Mutating an antibody Fv against a sulfate permease

The target is a sulfate permease from Bacillaceae, possibly a single domain of it: MKVTSTFDVAVDRRTYFVTGQVFFASVTDLIEAFDLKESAKEVVIDLTHAHVWDDSAVAAIDKIVIKLRENGTVVRLHGLNAPSSHLIDKLAVHKQEGAKLSGH

The starting Fv, numbered sequentially along each chain: VH: EVKLEESGGGLVQPGGSMKLSCVASGFTFNVYEINWVRQSPEKGLEWVAEIFIDGNKSVTYYAESVKGRFTISSDKSKRSVYLQMNNLRAEDTGIYFCSLKLWTPWYWGQGTLVTVSS VL: QAVVTQESALTTSPGETVTLTCRSSTGAVSDGYVANWVQEKPDHLFTGLIGGTSIRNPGVPARFSGSLIGDKAALTITGAQTDDEAIYFCALRSPSLVVFGGGTKLTVL

Folding the sequences together gives this model.
Amino acid sequence: MKVTSTFDVAVDRRTYFVTGQVFFASVTDLIEAFDLKESAKEVVIDLTHAHVWDDSAVAAIDKIVIKLRENGTVVRLHGLNAPSSHLIDKLAVHKQEGAKLSGH
Amino acid sequence: EVKLEESGGGLVQPGGSMKLSCVASGFTFNVYEINWVRQSPEKGLEWVAEIFIDGNKSVTYYAESVKGRFTISSDKSKRSVYLQMNNLRAEDTGIYFCSLKLWTPWYWGQGTLVTVSS
Amino acid sequence: QAVVTQESALTTSPGETVTLTCRSSTGAVSDGYVANWVQEKPDHLFTGLIGGTSIRNPGVPARFSGSLIGDKAALTITGAQTDDEAIYFCALRSPSLVVFGGGTKLTVL
Repeated sequence: MKVTSTFDVAVDRRTYFVTGQVFFASVTDLIEAFDLKESAKEVVIDLTHAHVWDDSAVAAIDKIVIKLRENGTVVRLHGLNAPSSHLIDKLAVHKQEGAKLSGH
Repeated sequence: EVKLEESGGGLVQPGGSMKLSCVASGFTFNVYEINWVRQSPEKGLEWVAEIFIDGNKSVTYYAESVKGRFTISSDKSKRSVYLQMNNLRAEDTGIYFCSLKLWTPWYWGQGTLVTVSS
Repeated sequence: QAVVTQESALTTSPGETVTLTCRSSTGAVSDGYVANWVQEKPDHLFTGLIGGTSIRNPGVPARFSGSLIGDKAALTITGAQTDDEAIYFCALRSPSLVVFGGGTKLTVL
């Protein structure tokens, strides 16, 4: 499992590219690869070349997303395959389609 | 049931302005994406603008052909997204759709016609 | 900028399997894009079919499937029906950019 990143100054956006298998044995390396104190306008987590296998991987993604959002950052997941998307839709708390209101 | 209703289209002269509205209902969530897409005989479907909403924050992106002239915005309390179109040109003529993406589901409205003509 | 290319027209028969393709001018679709497929019927009635390259929208019949074939995205209709006669658009998406293909007119005879 490998993580690289790029920064687009014009739109104040950091993109993290995650490659490989994300599961209980790789989640620590995943979390450590992110600058969770960064206050960019947007962070994109590109999972086009990644696979999310278990609840530990989902929990790690949730932690990253929630921590970045605490800095006021807009966070977007991009490129989930169907199995990974299905798992995240069922298990993740950071974003649930049609399941939860966050409105005030 | 998800519903999208566009409004605000009509006839406008070149150089004029127009504001389109999209009311999106039938869903409950904090994170979603709305796009404006237009259709014309000459260019087919053309993406115009995006707003990605993440709670109380958002980011916007624009097609190069409309950058600087169009502004996408939202009013979460009215469940509405707007497209302010300024300095309109004949090539902006088309049917404008809003589309909502909720990860897997991708919903489209019925469209509103914008005609830019003398 | 990428140009997204689709077959302009395809003809099939009821019960046949037909595959529509979607190609980027800049490289493999999997290099930073996901593919979405939308169906247009008269008059300008758009129905989203596939998002995330392979994820079917709720309520879309199982005969519609999305995949990657080589460098291209593909929409496959397994067991085409006469009611599937429509224009099918591919959209290639990144976080900040959407590019539509020209659409494929599918005729079912």

All structures and binding outcomes here were computed, and none has been tested by experiment.

1. Introduced together into the starting Fv, which served as the first reference, heavy L102P, light Y33R and light S96T were a predicted setback for binding. Light S96 in CDR-L3 had hydrogen-bonded to target R13, light Y33 had grazed target T48 and H78, and heavy L102 had lacked a lasting contact. The mutant could not be placed reliably. Threonine's extra methyl or proline's constraint on CDR-H3 may have interfered, and the mutations were dropped.

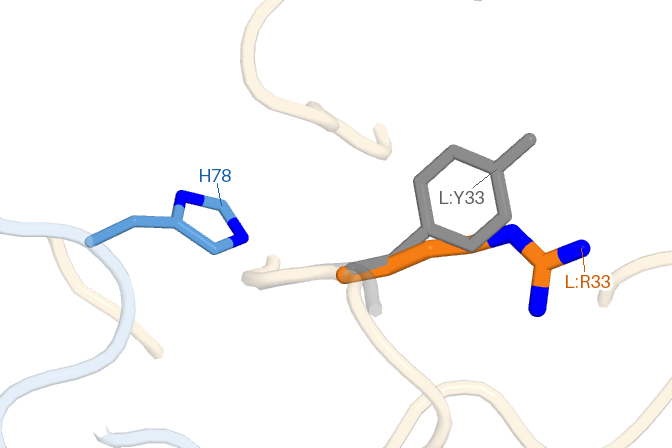
Light Y33R near target H78, with the old side chain in gray, the new one in orange and target residues in blue. Throughout, dashed lines are the polar contacts of just the one model drawn; the description keeps to bonds found in a majority of the models.

2. Carrying heavy F52E and light S30K, the Fv was expected to attach far less firmly, and the reference stayed. Heavy F52 in CDR-H2 had rested against V74 and R76 on a target strand, while light S30 had only brushed target T48 and H49. No dependable binding mode emerged. Although glutamate can pair with arginine, it probably made a poor substitute for a ring covering valine and the arginine's hydrocarbon stem.

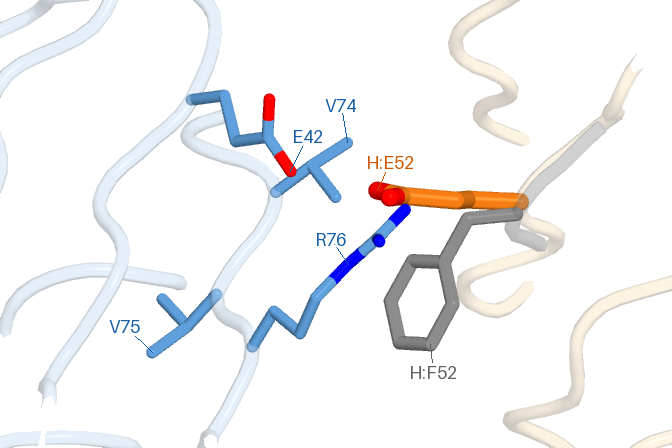
Heavy F52E, overlaid on the earlier pose, with target E42, V74, V75 and R76.

3. Relative to the reference, heavy E33G with heavy E50D was predicted to bind much worse, and the pair was discarded. Heavy E50 in CDR-H2 had formed a salt bridge with target R76, whereas heavy E33 had no consistent partner. The mutant's position was uncertain. Aspartate keeps the charge but is a methylene shorter and may have fallen short of the arginine, just as glycine removed another acid nearby.

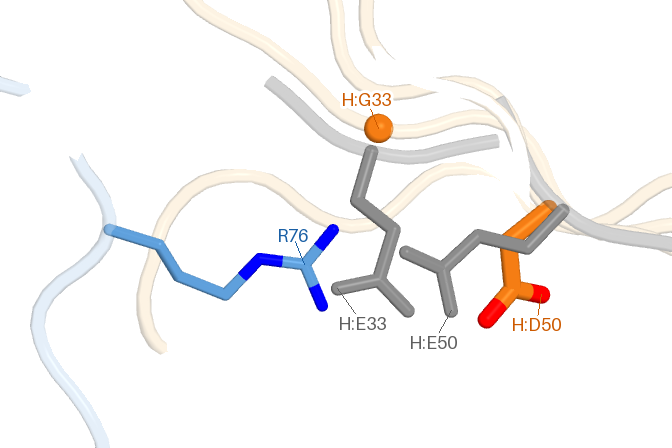
Heavy E50D and E33G, overlaid on the earlier pose, with target R76.

4. In a word, the prediction for heavy F52Y with heavy W103P was "better," and this design became the reference. Heavy Y52 kept the ring against target V74 and R76 and added a hydrogen bond to the backbone of target V75. Heavy P103 in CDR-H3 gave up the tryptophan's packing against target L77 and L80.

   Elsewhere, heavy E33 gained a salt bridge to target R76, light R93 came close to that same positive charge, and heavy Y61 lost its hydrogen bond to target R13. The new polar contacts may have outweighed the costs, but neither mutation could be credited alone.

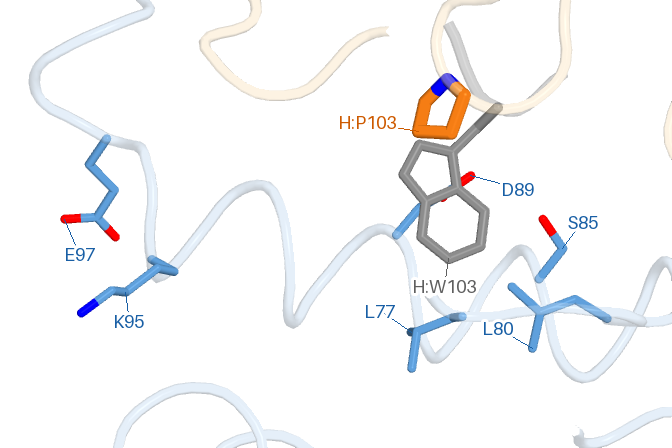
Heavy W103P with target L77, L80, S85, D89, K95 and E97.

5. The design with heavy E50W, heavy V59R, light V34H and light P95E was predicted to fall far short of the reference and was set aside. The model found no convincing complex. Heavy E50 had supplied a salt bridge to target R76, and heavy V59 had nestled against target K41, E42 and V74. Light V34 had met target H78, while light P95 had contacted target V44, H78 and the R76 backbone. Removing the acid while making snug nonpolar positions polar probably disturbed too much at once.

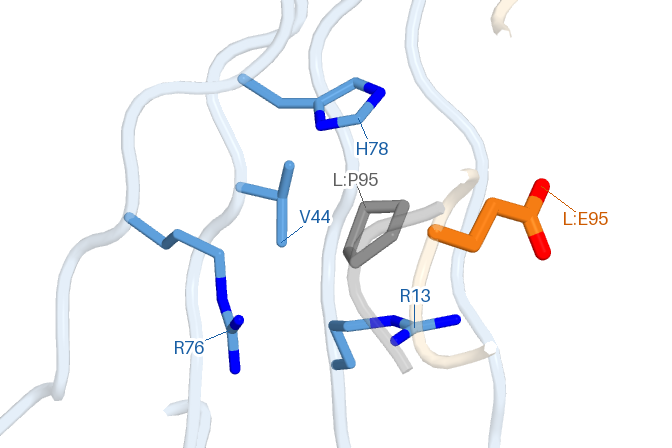
Light P95E, overlaid on the earlier pose, with target R13, V44, R76 and H78.

6. Introducing heavy K57E, light R93K and light S94G was a large setback for predicted binding, so none was kept. Heavy K57 had leaned on target G72 in a loop, and light S94 had skimmed target H78. Lysine at light 93 preserved the positive charge that had sat near target R76. With no trustworthy placement, the cause was unclear, though the charge reversal or a more flexible CDR-L3 could have contributed.

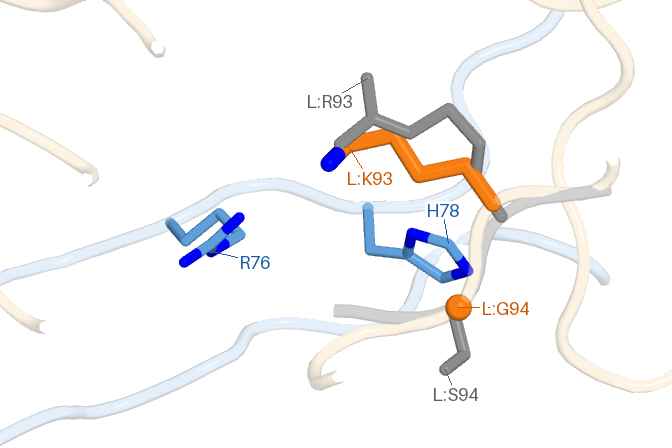
Light R93K and S94G, overlaid on the earlier pose, with target R76 and H78.

7. With heavy F29W, heavy Y52F and light S54T, the Fv was expected to hold the target less firmly, and the reference was retained. Heavy F52 still lay against target V74 and R76 but lacked the hydrogen bond to the V75 backbone. Heavy 29 made no persistent contact in either form, and light 54 stayed at the fringe of target A82. The lost bond was the visible difference, but a bulkier residue within CDR-H1 could also have been responsible.

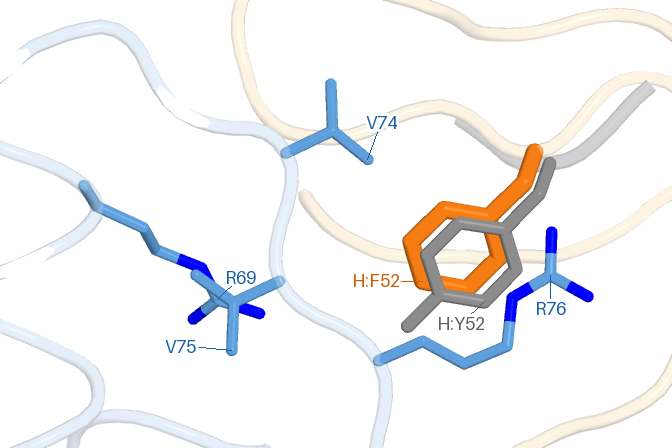
Heavy Y52F with target R69, V74, V75 and R76.

8. Compared with the reference, the design with heavy Y52P, light Y33R and light S96G was computed to bind far worse and was rejected. The Fv had no well-defined position on the target. Proline removed the ring that had covered target V74 and R76, and glycine removed the hydroxyl available to target R13. Light Y33 had been only a marginal contact, so the other mutations seemed likelier causes.

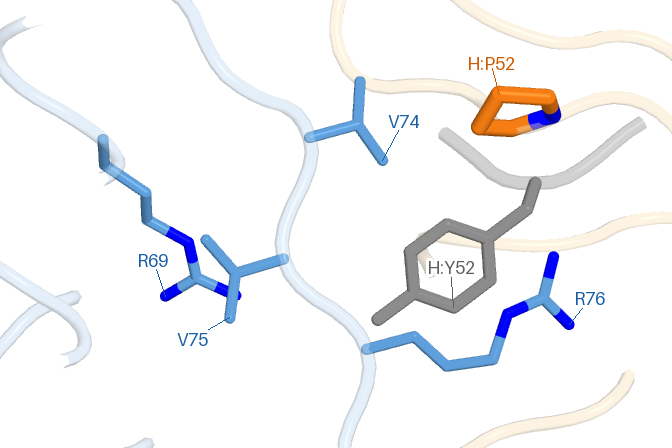
Heavy Y52P, overlaid on the earlier pose, with target R69, V74, V75 and R76.

9. For heavy E50D with heavy D54Y, the computed verdict was "much worse," leaving the reference in place. Heavy D54 in CDR-H2 had formed a salt bridge with R69 on a target helix, packed against that residue and target V74, and hydrogen-bonded to the target V75 backbone. Tyrosine offered bulk without the charge, while heavy D50 again shortened the acid facing target R76. Both arginine pairings were plausibly weakened, although the complex was too uncertain to show it.

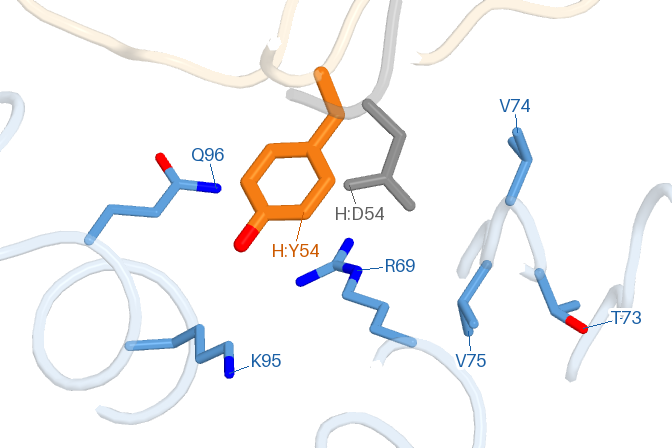
Heavy D54Y, overlaid on the earlier pose, with target R69, T73, V74, V75, K95 and Q96.

10. The design with heavy Y52H, heavy D54S and light D31N badly underperformed the reference in the prediction and went no further. It did not settle into a reliable orientation. Histidine offered target V74 and R76 a smaller, more polar ring, and serine could not replace the salt bridge to target R69. Light D31 had only grazed target H49, which made the CDR-H2 changes the stronger suspects.

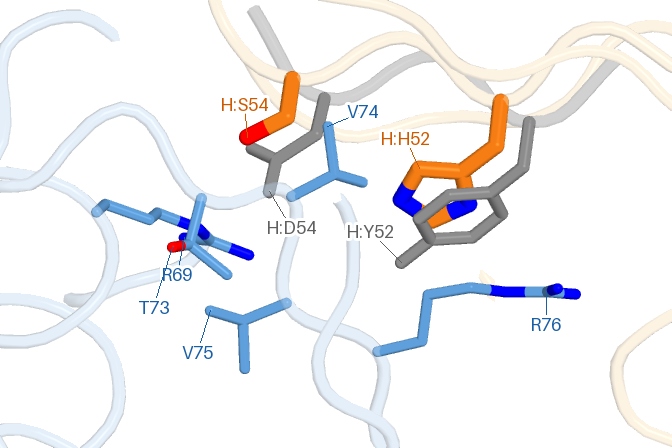
Heavy D54S and Y52H with target R69, T73, V74, V75 and R76.

11. Brought in together, heavy F27S, V31A and Y52F dealt predicted binding a major setback and were not adopted. Heavy F52 kept its packing without the bond to target V75, and heavy A31 lost the valine's faint contact with target R69. Heavy T104 gained a hydrogen bond to target D89, but heavy E33 lost its salt bridge to target R76. Heavy 27 had no regular target contact before or after, so removing its ring may have acted indirectly by reshaping CDR-H1.

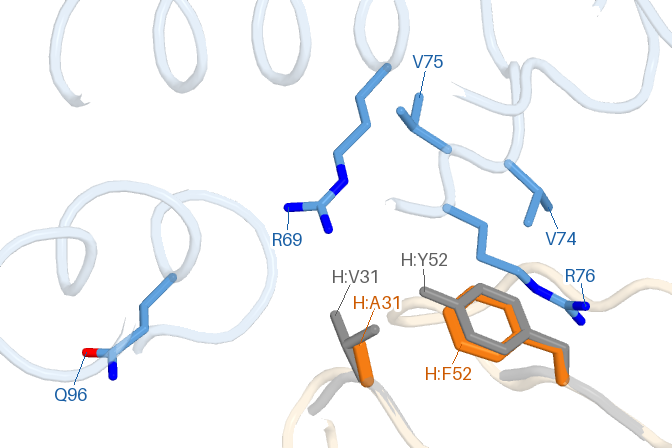
Heavy Y52F and V31A with target R69, V74, V75, R76 and Q96.

12. Carrying heavy Y52F, heavy K101I and light S94R, the Fv was predicted to attach more firmly and became the new reference. Heavy F52 again packed without bonding to target V75, so the tyrosine hydroxyl appeared dispensable. Heavy 101 remained without a steady partner, and light 94 still only brushed target H78.

    Light P95 traded its backbone hydrogen bond to target R76 for packing against it, and light R93 no longer sat close to that arginine. Relief of charge repulsion may have helped, but no single mutation was isolated as the cause.

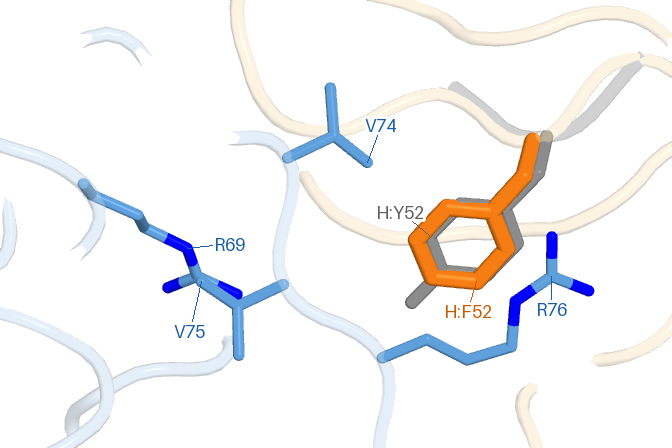
Heavy Y52F with target R69, V74, V75 and R76.

13. Relative to that reference, the design with heavy F29S, heavy I34V, heavy P103G and light R94K was predicted to bind better, and all four mutations were carried forward. Heavy F29 had by then come to rest on target K95, which serine only grazed. Heavy G103 lost the proline's slight touch on the same lysine, heavy 34 still had no stable contact, and light 94 remained at the edge of target H78. These contacts did not explain the gain.

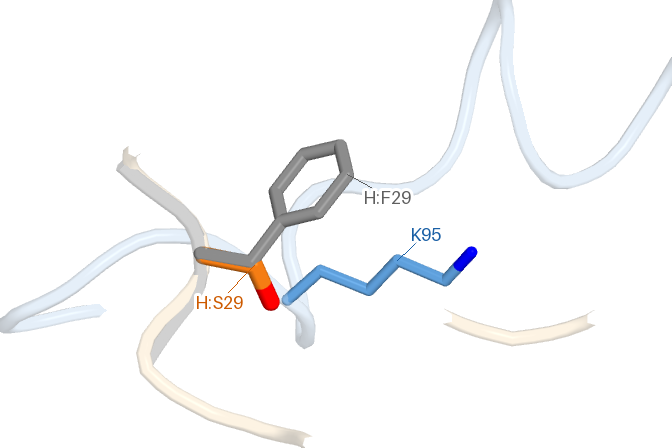
Heavy F29S with target K95.

14. Summed up in a word, heavy S29D with heavy F52W was predicted to be "worse," and the reference held. Heavy D29 lost the serine's weak contact with target K95 despite its complementary charge. Heavy W52 still covered target V74 and R76, but heavy D54 stopped packing against target R69. The larger ring may have nudged its neighbor in CDR-H2.

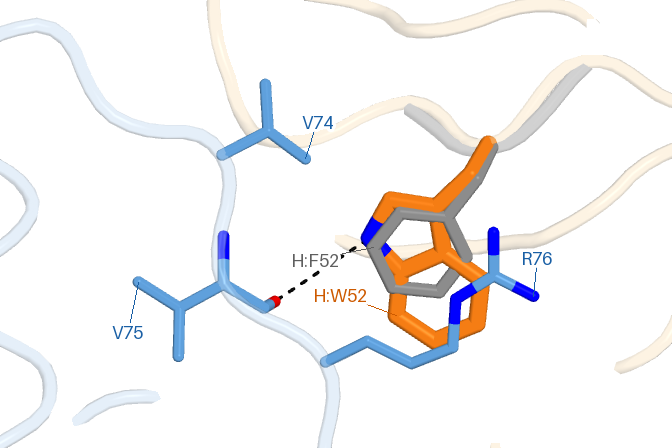
Heavy F52W with target V74, V75 and R76.

15. The design with heavy D54L, heavy K57Y, light G32R and light P95W was computed to trail the reference by a wide margin and was abandoned. Its placement was unresolved. Leucine removed the charge facing target R69, and tyrosine replaced the lysine lying against target G72. Light G32 had hydrogen-bonded through its backbone to target H78, and light P95 had fitted against target V44, R76 and H78. Large side chains probably crowded these close approaches.

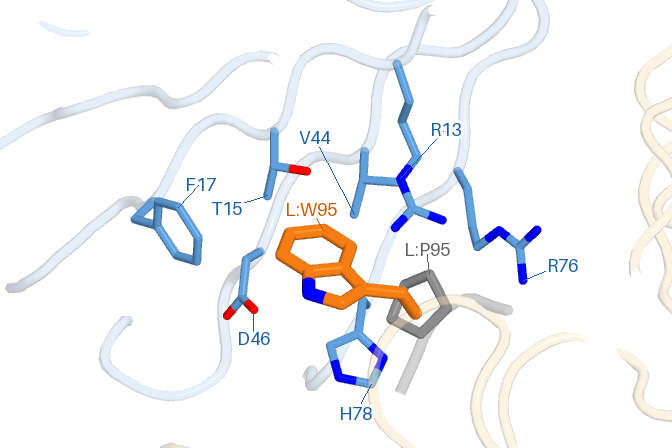
Light P95W, overlaid on the earlier pose, with target R13, V44, R76 and H78 among the residues drawn.

16. In this Fv, heavy E50I with heavy F52W was a severe predicted setback, and the reference was unchanged. No credible docking emerged. Isoleucine could not reproduce the salt bridge to target R76. Heavy W52 had still allowed a defined complex in design 14, so losing the acid probably added to the damage.

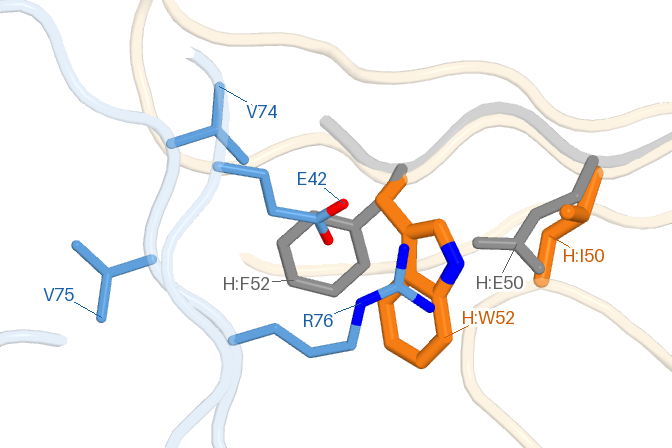
Heavy F52W and E50I, overlaid on the earlier pose, with target E42, V74, V75 and R76.

17. Bearing heavy D54V and heavy V59Q, the Fv was expected to bind far less firmly, and the pair was dropped. The model could not locate it with confidence. Valine lacked the carboxylate suited to target R69, while glutamine put a longer, polar side chain where heavy V59 had fitted against target K41, E42 and V74. Either change could have undermined the grip of CDR-H2.

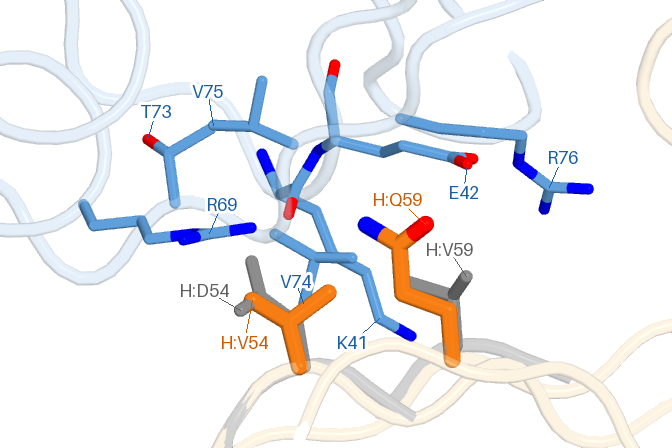
Heavy D54V and V59Q, overlaid on the earlier pose, with target K41, E42, R69, V74 and R76 among the residues drawn.

Design 13 was the best overall, with a confidently modeled interface and much better predicted binding than the start. Its net mutations were heavy F29S, I34V, K101I and W103G, plus light S94K.

Its sequence: VH: EVKLEESGGGLVQPGGSMKLSCVASGFTSNVYEVNWVRQSPEKGLEWVAEIFIDGNKSVTYYAESVKGRFTISSDKSKRSVYLQMNNLRAEDTGIYFCSLILGTPWYWGQGTLVTVSS VL: QAVVTQESALTTSPGETVTLTCRSSTGAVSDGYVANWVQEKPDHLFTGLIGGTSIRNPGVPARFSGSLIGDKAALTITGAQTDDEAIYFCALRKPSLVVFGGGTKLTVL

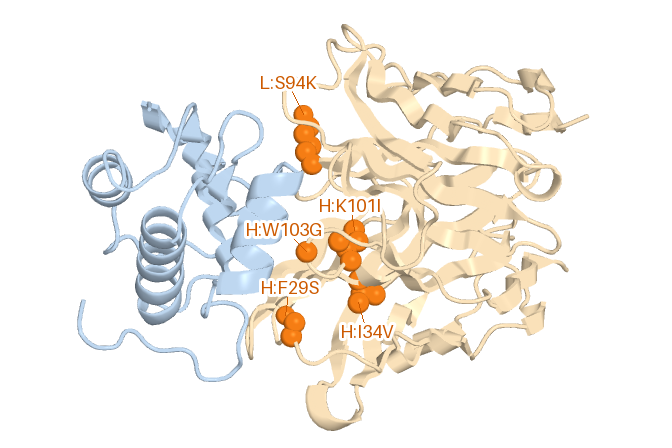
The whole final complex, with the target in pale blue, the Fv in pale orange and side chains that differ from the start as orange spheres.

The predictions favor a binder centered on the target strand running from V74 to H78, with acids facing the target's arginines. That means glutamates at heavy 33 and 50 for R76, and aspartate at heavy 54 for R69 and the V75 backbone. Heavy 52 is best filled by phenylalanine or tyrosine over target V74 and R76, with a compact valine at heavy 59 and heavy Y61 bonding to target E42. On the light chain, the favored designs keep G32, V34 and P95 against target H78, I55 against target A82, and S96 bonded to target R13.

The changes to avoid appear to be shortening or removing those acids, losing or enlarging the ring at heavy 52, and putting bulky or polar residues into the snug positions. A positive charge close to target R76 may also be costly. Because mutations always came in groups, these preferences are inferences. The predicted gains came from designs that preserved the central contacts while changing residues around them, including in CDR-H3.